The target was a signal transduction histidine kinase dimerisation/phosphoacceptor domain-containing protein from Acidobacteriota.

Target sequence: MTSSLAARPGVCRGNLDEQGSRVPADATDLTALFHRLNNQLGVILAHAELLQVRAGDEQSRSRASEVVRGALDALTTTREIREQWEGSRPSKE

Starting nanobody, numbered sequentially along the chain: EVQLVESGGGLVQAGGSLRLSCVASGIDYDSWQMAWYRQPPGNERDWVATILPDGSLYADSVKGRFTVSRDNAKNTLYLQMNSLEPEDTATYYCWDFWGQIWGQGTLVTVSS

In silico complex, binder last:
């Protein structure tokens, strides 16, 4: 008794339609994931900036500033990955 | 390519109001996040406000006086600035999280 690899749970199934089929959109899957990641980083950045302006002492301000920088770096890395992926898959047009 | 154009700045007396606009082109998703920053003369750029899919955050210095909003049909981010103070004098920039680019800025001068 064997199961096909396409039917196994856990194999890259983050972008499925309501029938469970893989959407033919590595671009669509990754585009939605990039938007979701950007949204998450944006929330982190915005709250870190709020903490930074509210900091009541130098240590708290320094920690908030490091989170701001880390979130900005992560946004940059995400954009770089996105642009490389987009450049490697022109057939999605 | 994402491009941002700010407008609506000008000279206003303290206590007055202005509405800034940031028209975005090249953005094709309605879940985009954007922020307003400002750079007072001779100073570094400061965070003002961020619009998120579920709400908005504001620096304490502007909370209650400024409101960020967007019109997806026009691809436009707004900053409504009320009860303006001379300390609000700055060049205001919008920033787009997706493209990670700045607009050219629009100058707001608040006279006492």
């Amino acid at each position: 008794m064997t199961s096909s690899l396409a039917a196994r749970p856990g194999v890259c199934r983050g972008n499925l339609d309501e029938q469970g089929s893989r959407v033919p959109a590595d671009a669509t899957d990754l585009t939605a994931l990039f938007h979701r990641l950007n949204n998450q980083l944006g929330v982190i950045l915005a709250h870190a900036e709020l903490l930074q302006v509210r900091a009541g002492d130098e240590q708290s301000r320094s920690r908030a500033s490091e989170v701001v920088r880390g979130a900005l770096d992560a946004l940059t890395t995400t954009r770089e990955i996105r642009e490389q992926w987009e450049g490697s898959r022109p057939s999605k047009e | 390519e994402v491009q941002l154009v700010e407008s609506g700045g000008g000279l206003v007396q303290a206590g007055g109001s202005l509405r800034l606009s940031c028209v975005a082109s090249g953005i094709d998703y309605d879940s985009w996040q954007m922020a307003w920053y400002r750079q007072p003369p001779g100073n570094e750029r400061d965070w003002v406000a961020t619009i998120l899919p579920d709400g908005s955050l504001y620096a304490d210095s502007v909370k209650g006086r400024f409101t960020v909003s967007r019109d997806n049909a026009k691809n436009t981010l707004y900053l409504q600035m009320n009860s303006l103070e001379p300390e609000d004098t700055a060049t205001y920039y919008c920033w787009d999280f997706w493209g990670q680019i700045w607009g050219q800025g629009t100058l707001v001068t608040v006279s006492s």

All structures and effects on binding here were computed rather than measured, and reflect how a structure prediction model judged each interface.

The first design combined Q33P in CDR1 with F97R in CDR3, and came out far behind the starting nanobody in the prediction. The binder's Q33 had hydrogen-bonded to the backbone of target N39, while F97 had covered target G42, L45 and L75 and made a backbone hydrogen bond to N38. The model could not place the variant reliably. Proline has no side-chain amide, and arginine would bring charge to a nonpolar patch, so either could have been responsible. The starting sequence remained the baseline.

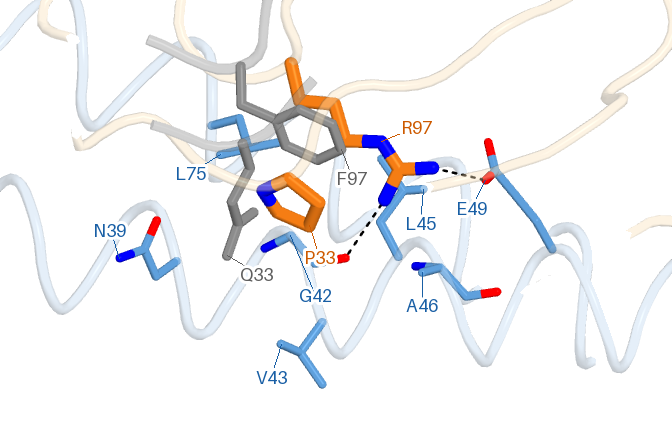
Q33P and F97R near target N39, G42, L45 and L75, with old side chains in gray, new ones in orange and target residues in blue. These views use one predicted model apiece and draw its polar contacts as dashes; the text counts only contacts that most of the models share.

F97W on its own was a predicted loss. Again no trustworthy pose emerged, leaving no new contacts to compare. Tryptophan preserves the aromatic character of phenylalanine, so a reasonable guess is that the larger ring fitted poorly against target G42, L45 and L75.

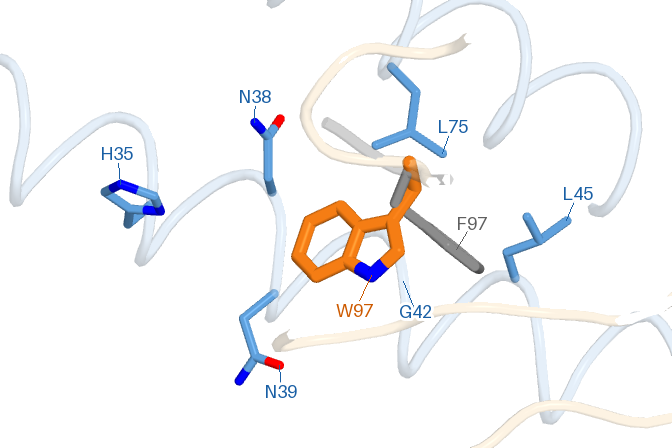
F97W beside target N38, G42, L45 and L75.

Y58F, in CDR2, left the prediction about level, and the baseline stood. Both rings only grazed target L50, which suggests that the tyrosine hydroxyl had little to do at the interface.

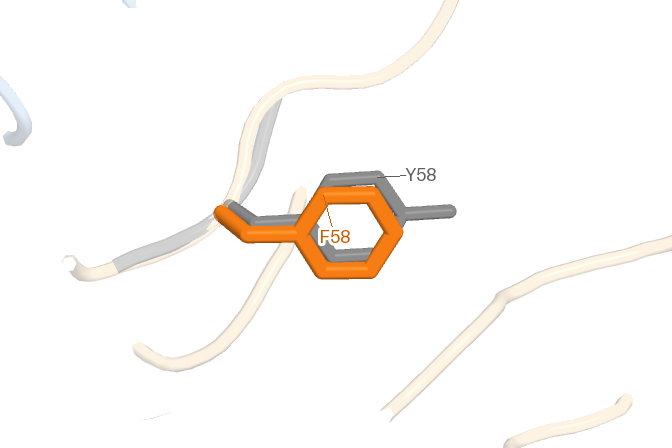
Y58F, with no target residue near enough to be drawn.

With L52T, also in CDR2, the nanobody was less likely to bind, by the model. Leucine had rested against target V43 and A46, whereas threonine found no consistent partner. Further away, the binder's Q100 lost its hydrogen bond to target T76. Threonine was probably too short and too polar for this hydrophobic stretch of helix.

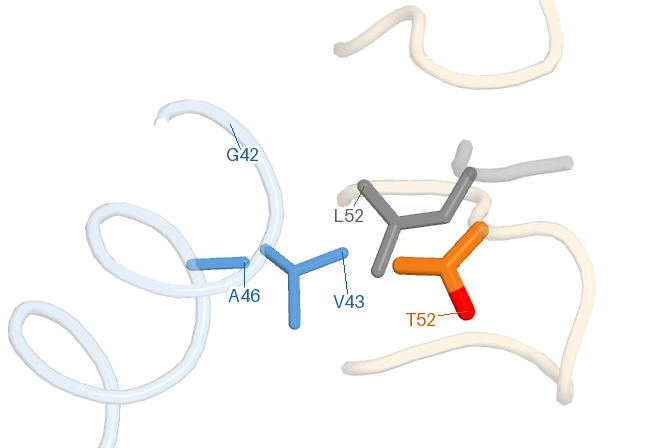
L52T opposite target G42, V43 and A46.

The same substitution further along CDR2, L57T, came out behind in the prediction. L57 had lain against target A46 and H47, and threonine only brushed them. Losing that nonpolar contact without gaining another was the likely cost.

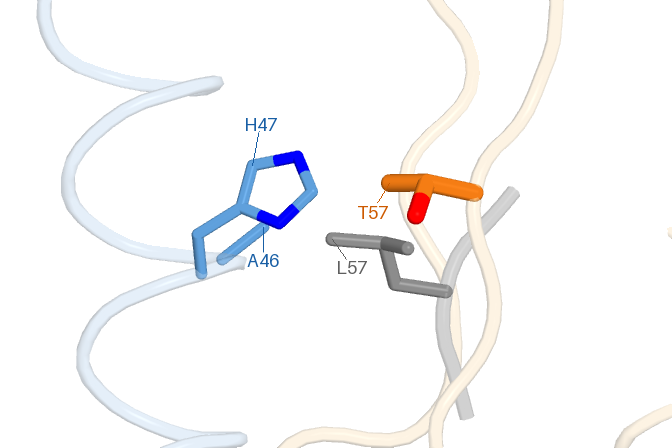
L57T next to target A46 and H47.

G99D in CDR3 made no appreciable predicted difference and was not kept. Glycine had scarcely reached target R79 and R82. Aspartate formed a salt bridge with R82, and the binder's W95 picked up contact with target L45. An ion pair at a protein surface often does little more than repay the cost of stripping water from its charges, which may be what happened here.

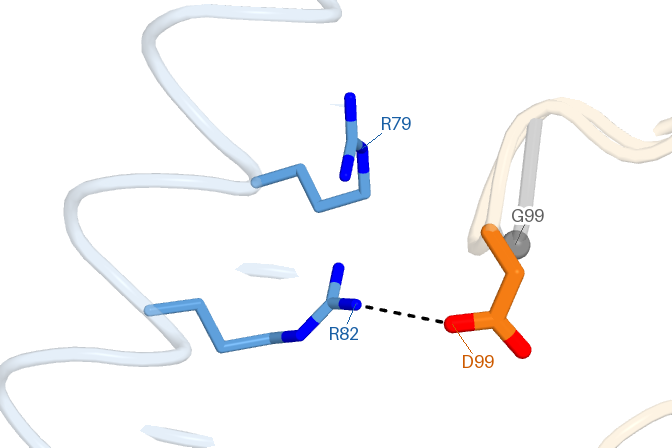
G99D near target R79 and R82, with the old binder laid onto the new pose.

Pairing P53K in CDR2 with F97G in CDR3 gave a predicted gain. Neither proline nor lysine at 53 engaged the target consistently. Glycine at 97 kept the backbone hydrogen bond to target N38 but gave up the ring's contacts with G42, L45 and L75. Around it the interface shifted: binder D30 met target H35, binder L52 met G42, and binder W95 met L45. Meanwhile the binder's Q33 let go of target N39, and its Q100 lost a hydrogen bond to target R79. Removing the ring may have let the nanobody settle differently, but these mixed changes offer no clear explanation, and neither mutation was tested alone. Both entered the new baseline.

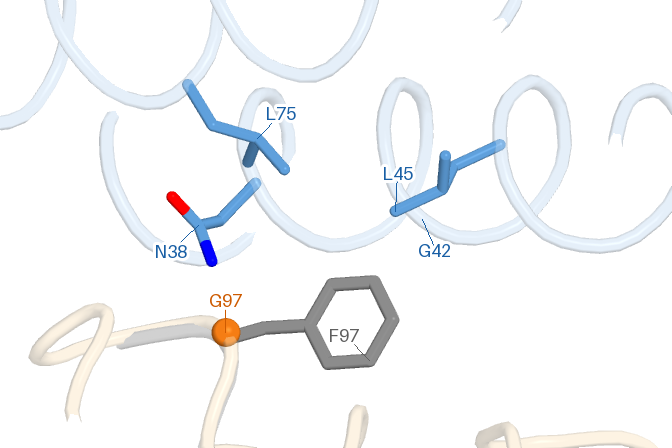
F97G facing target N38, G42, L45 and L75.

On that background, L52I fell behind in the prediction. Leucine now touched target G42 and V43, and isoleucine held only V43. The binder's W32 gained a backbone hydrogen bond to target N39, while Q100 slipped off target T76. Since the two isomers are similar in size and hydrophobicity, the result points to shape, with branching next to the backbone apparently less suitable here.

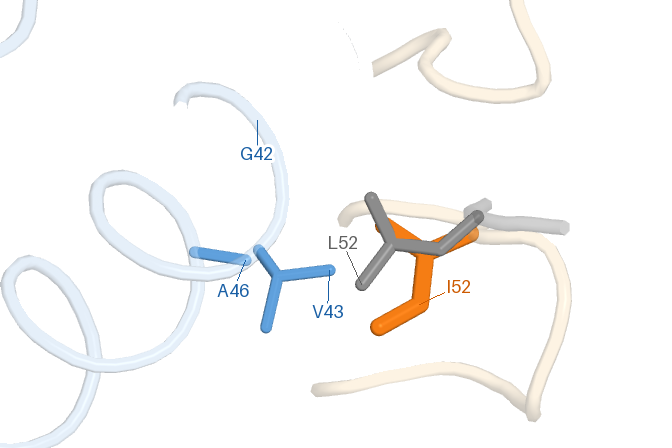
L52I alongside target G42, V43 and A46.

The CDR1 mutation W32L was about as likely to bind as the baseline, by the model, and was not carried forward. Tryptophan and leucine each made only glancing contact with target N39, so neither hydrophobic side chain seemed to contribute much. The binder's Q100 lost its hydrogen bond to the backbone of target L75, at no evident cost.

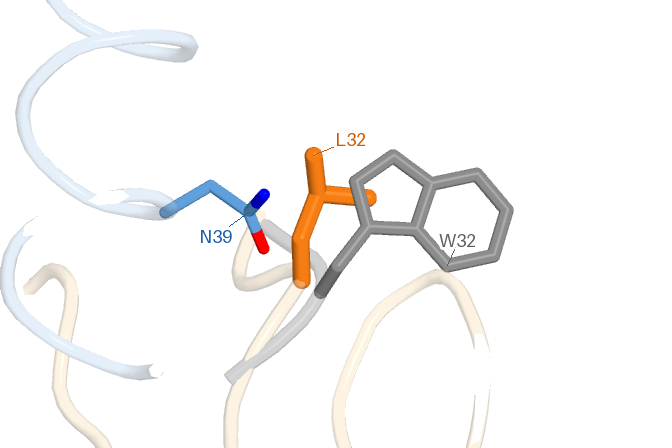
W32L near target N39.

L52Y produced a predicted loss. Tyrosine lay against target V43 and A46, where leucine had covered G42 and V43. Glycine leaves a shallow hollow on a helix surface, and a rigid ring may have followed that contour less well than the forked tip of leucine.

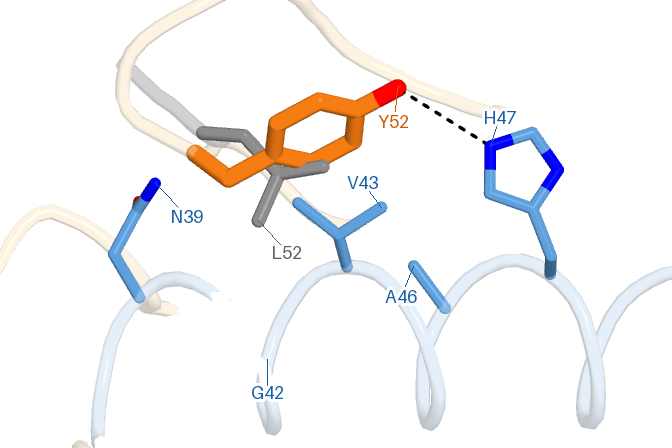
L52Y among target G42, V43, A46 and H47.

W32N came out ahead in the prediction and joined the baseline. Asparagine nestled against target N39, which tryptophan had hardly reached, although the binder's Q100 lost its packing against target T76. With leucine having changed little at this position, a compact polar side chain seemed a better match for the polar surface around target H35 and N39.

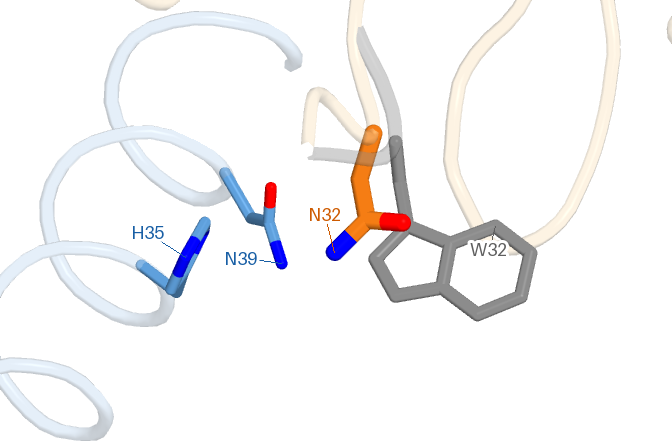
W32N beside target H35 and N39.

Together, L52M and G97R made the design far less likely to bind, by the model. In the baseline, L52 sat on target G42 and V43, and G97 lightly touched target N38 and L75. The variant had no dependable docked position. Arginine at 97 had now appeared in two such designs, making its bulk and charge suspect, but each time it came with a second mutation that could share the blame.

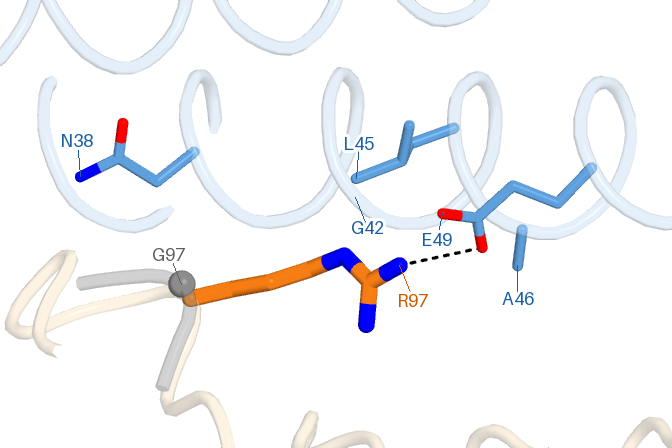
G97R with target N38, G42, L45, A46 and E49.

For N32R, the result was a large predicted loss. Arginine kept only a marginal contact with target N39, where asparagine had fitted closely. The binder's D30, L52 and W98 also lost contact with target H35, G42 and F34, respectively, and a new hydrogen bond from the G99 backbone to target R79 did not compensate. Such scattered losses suggest that the long, charged side chain disturbed the seating of all three loops.

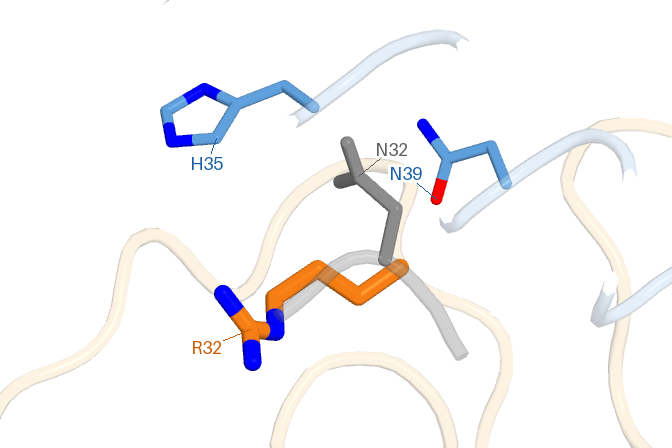
N32R next to target H35 and N39.

L57E put the design behind the baseline in the prediction. Glutamate kept leucine's contact with target A46 but not the one with H47, while the binder's Q100 regained its packing on target T76. As with threonine, a polar group seemed a poor trade here, and the carboxylate formed no salt bridge to offset its place beside a nonpolar surface.

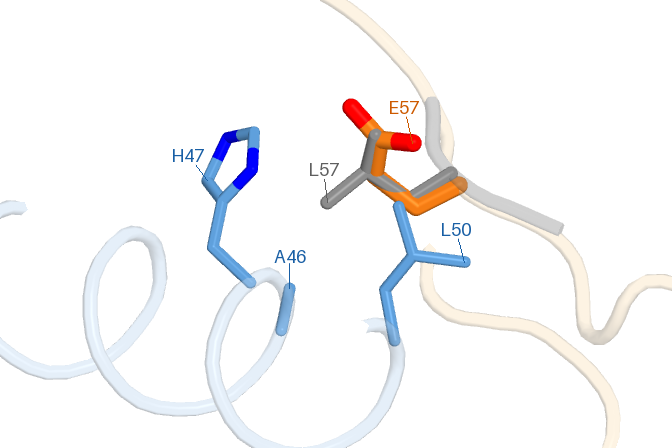
L57E opposite target A46, H47 and L50.

The double mutation N32K and W98Y, spanning CDR1 and CDR3, was much less likely to bind, by the model. N32 had leaned on target N39, and W98 had bridged target F34, H35, N38 and R82, with a backbone hydrogen bond to R82. No convincing complex was predicted for the variant. Lysine may have repeated arginine's trouble at 32, and tyrosine offers less surface than an indole, but the two effects could not be separated.

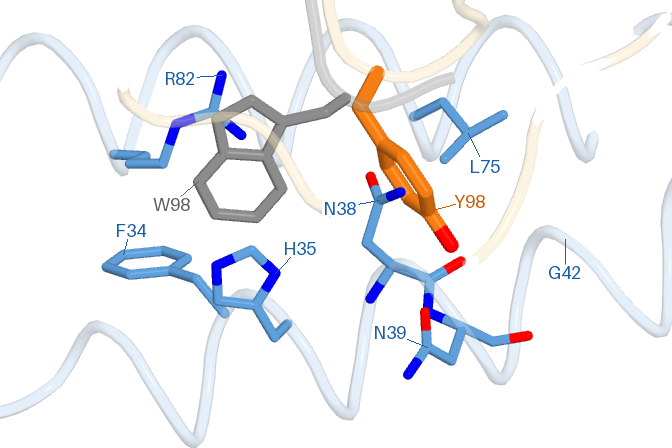
W98Y amid target F34, H35, N38 and R82, with the variant laid onto the earlier design's pose.

L57V brought a predicted gain and was carried forward. Valine stayed on target A46 and exchanged H47 for L50, a more hydrophobic partner. The binder's L52 also extended to target A46, and the G99 backbone hydrogen-bonded to target R79. Valine has nearly the shape of threonine, with a methyl in place of the hydroxyl, so their opposite outcomes suggest that nonpolar character mattered more than length, although they were tried on different baselines.

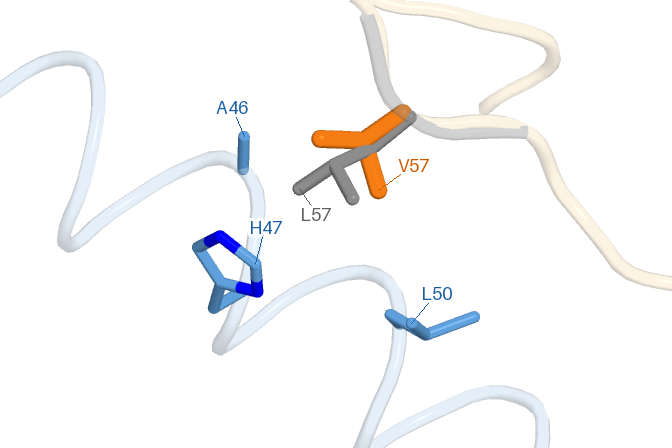
L57V alongside target A46, H47 and L50.

With Q33F, the nanobody was more likely to bind, by the model, and this became the baseline. Glutamine had by now been touching target G42 and hydrogen-bonding to the backbone of N38. Phenylalanine spread across target N38, G42, L45 and L75, and its own backbone bonded to N39. The binder's W47 gained a hydrogen bond to target E49, while W95 lost contact with target L75 and G99 lost its bond to R79. The new ring covered much the same patch that F97 had occupied at the start. It is plausible that glycine at 97 had made room for it, though Q33F was never tried with F97 present.

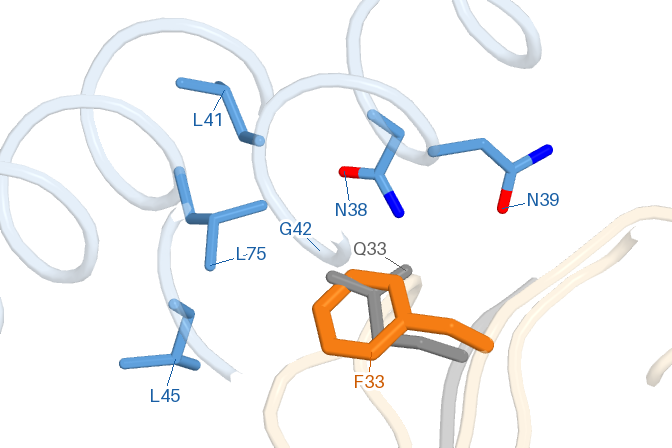
Q33F facing target N38, N39, G42, L45 and L75.

L52N came out far behind in the prediction. Leucine had spanned target G42, V43 and A46, whereas asparagine merely skimmed V43. The two side chains branch at the same carbon, so branching alone was evidently not enough, and the site appeared to need a hydrocarbon tip as well.

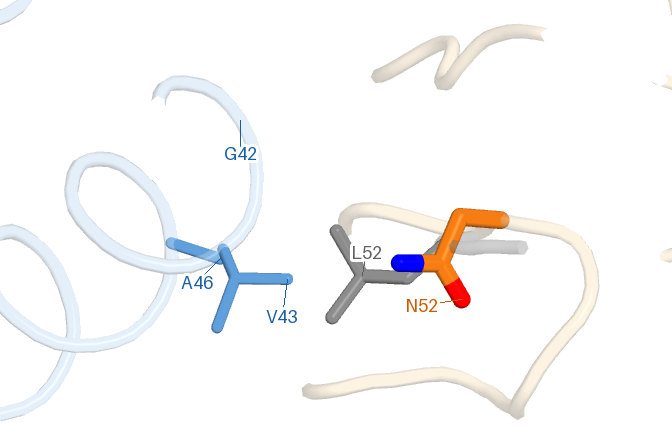
L52N near target G42, V43 and A46.

Changing two CDR3 neighbours, G97H and W98E, led to a large predicted loss. Histidine pressed against target N38 and L75 but lacked glycine's backbone hydrogen bond to N38. Glutamate left tryptophan's site on target F34, H35 and N38 for R79, which it touched and hydrogen-bonded through its backbone. It made a salt bridge with target R82, but also sat near the like charge of E83. The binder's Q100 lost its hold on target L75 and bonded to the backbone of L72 instead, and W47 lost its hydrogen bond to target E49. An ion pair was probably a poor replacement for broad aromatic packing, though histidine may have contributed too.

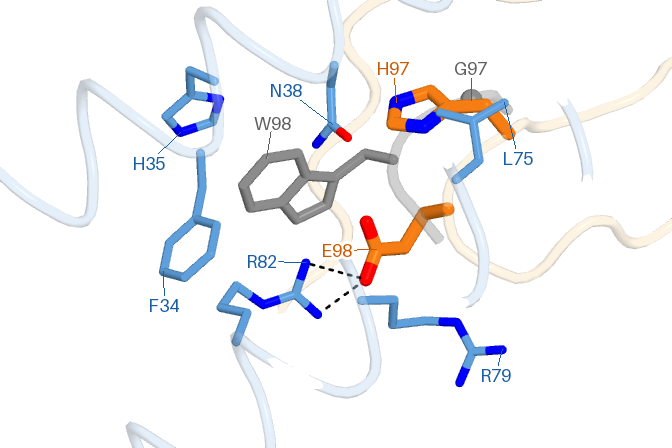
G97H and W98E among target F34, H35, N38, L75, R79 and R82.

The best design overall was the baseline reached with Q33F, which carried W32N, Q33F, P53K, L57V and F97G. By the model, it was far more likely to bind than the starting nanobody, and its interface was predicted with confidence.

Final sequence: EVQLVESGGGLVQAGGSLRLSCVASGIDYDSNFMAWYRQPPGNERDWVATILKDGSVYADSVKGRFTVSRDNAKNTLYLQMNSLEPEDTATYYCWDGWGQIWGQGTLVTVSS

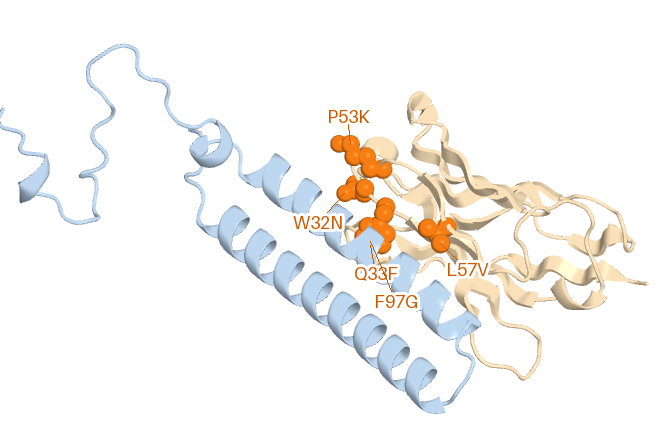
The whole final complex, with the target in pale blue, the binder in pale orange and the side chains that differ from the start as orange spheres.

Against this target, the predictions favored close nonpolar cover of the helical surface formed by G42, V43, L45, A46, L50, L72 and L75. On the binder, that meant phenylalanine at 33 with glycine at 97, leucine in particular at 52, and a small hydrophobic residue at 57, supported by T50 and W95. Tryptophan at 98 spanned target F34, H35, N38 and R82, although it was never mutated alone. Position 32 did best with a compact, neutral amide, which in the final model hydrogen-bonded to target H35.

Polar contacts surrounded this core: framework Y37 and W47 bonded to target E49, framework D60 paired with target R54, and Q100 in CDR3 bonded to target T76, R79 and the backbone of L75. These binder positions were not varied, so their value was inferred from the modelled structure only. The predictions disfavored polar or differently shaped residues at 52, polar or acidic ones at 57, long basic side chains at 32, and designs that enlarged 97 or replaced W98. They showed no clear benefit from adding a salt bridge to target R82.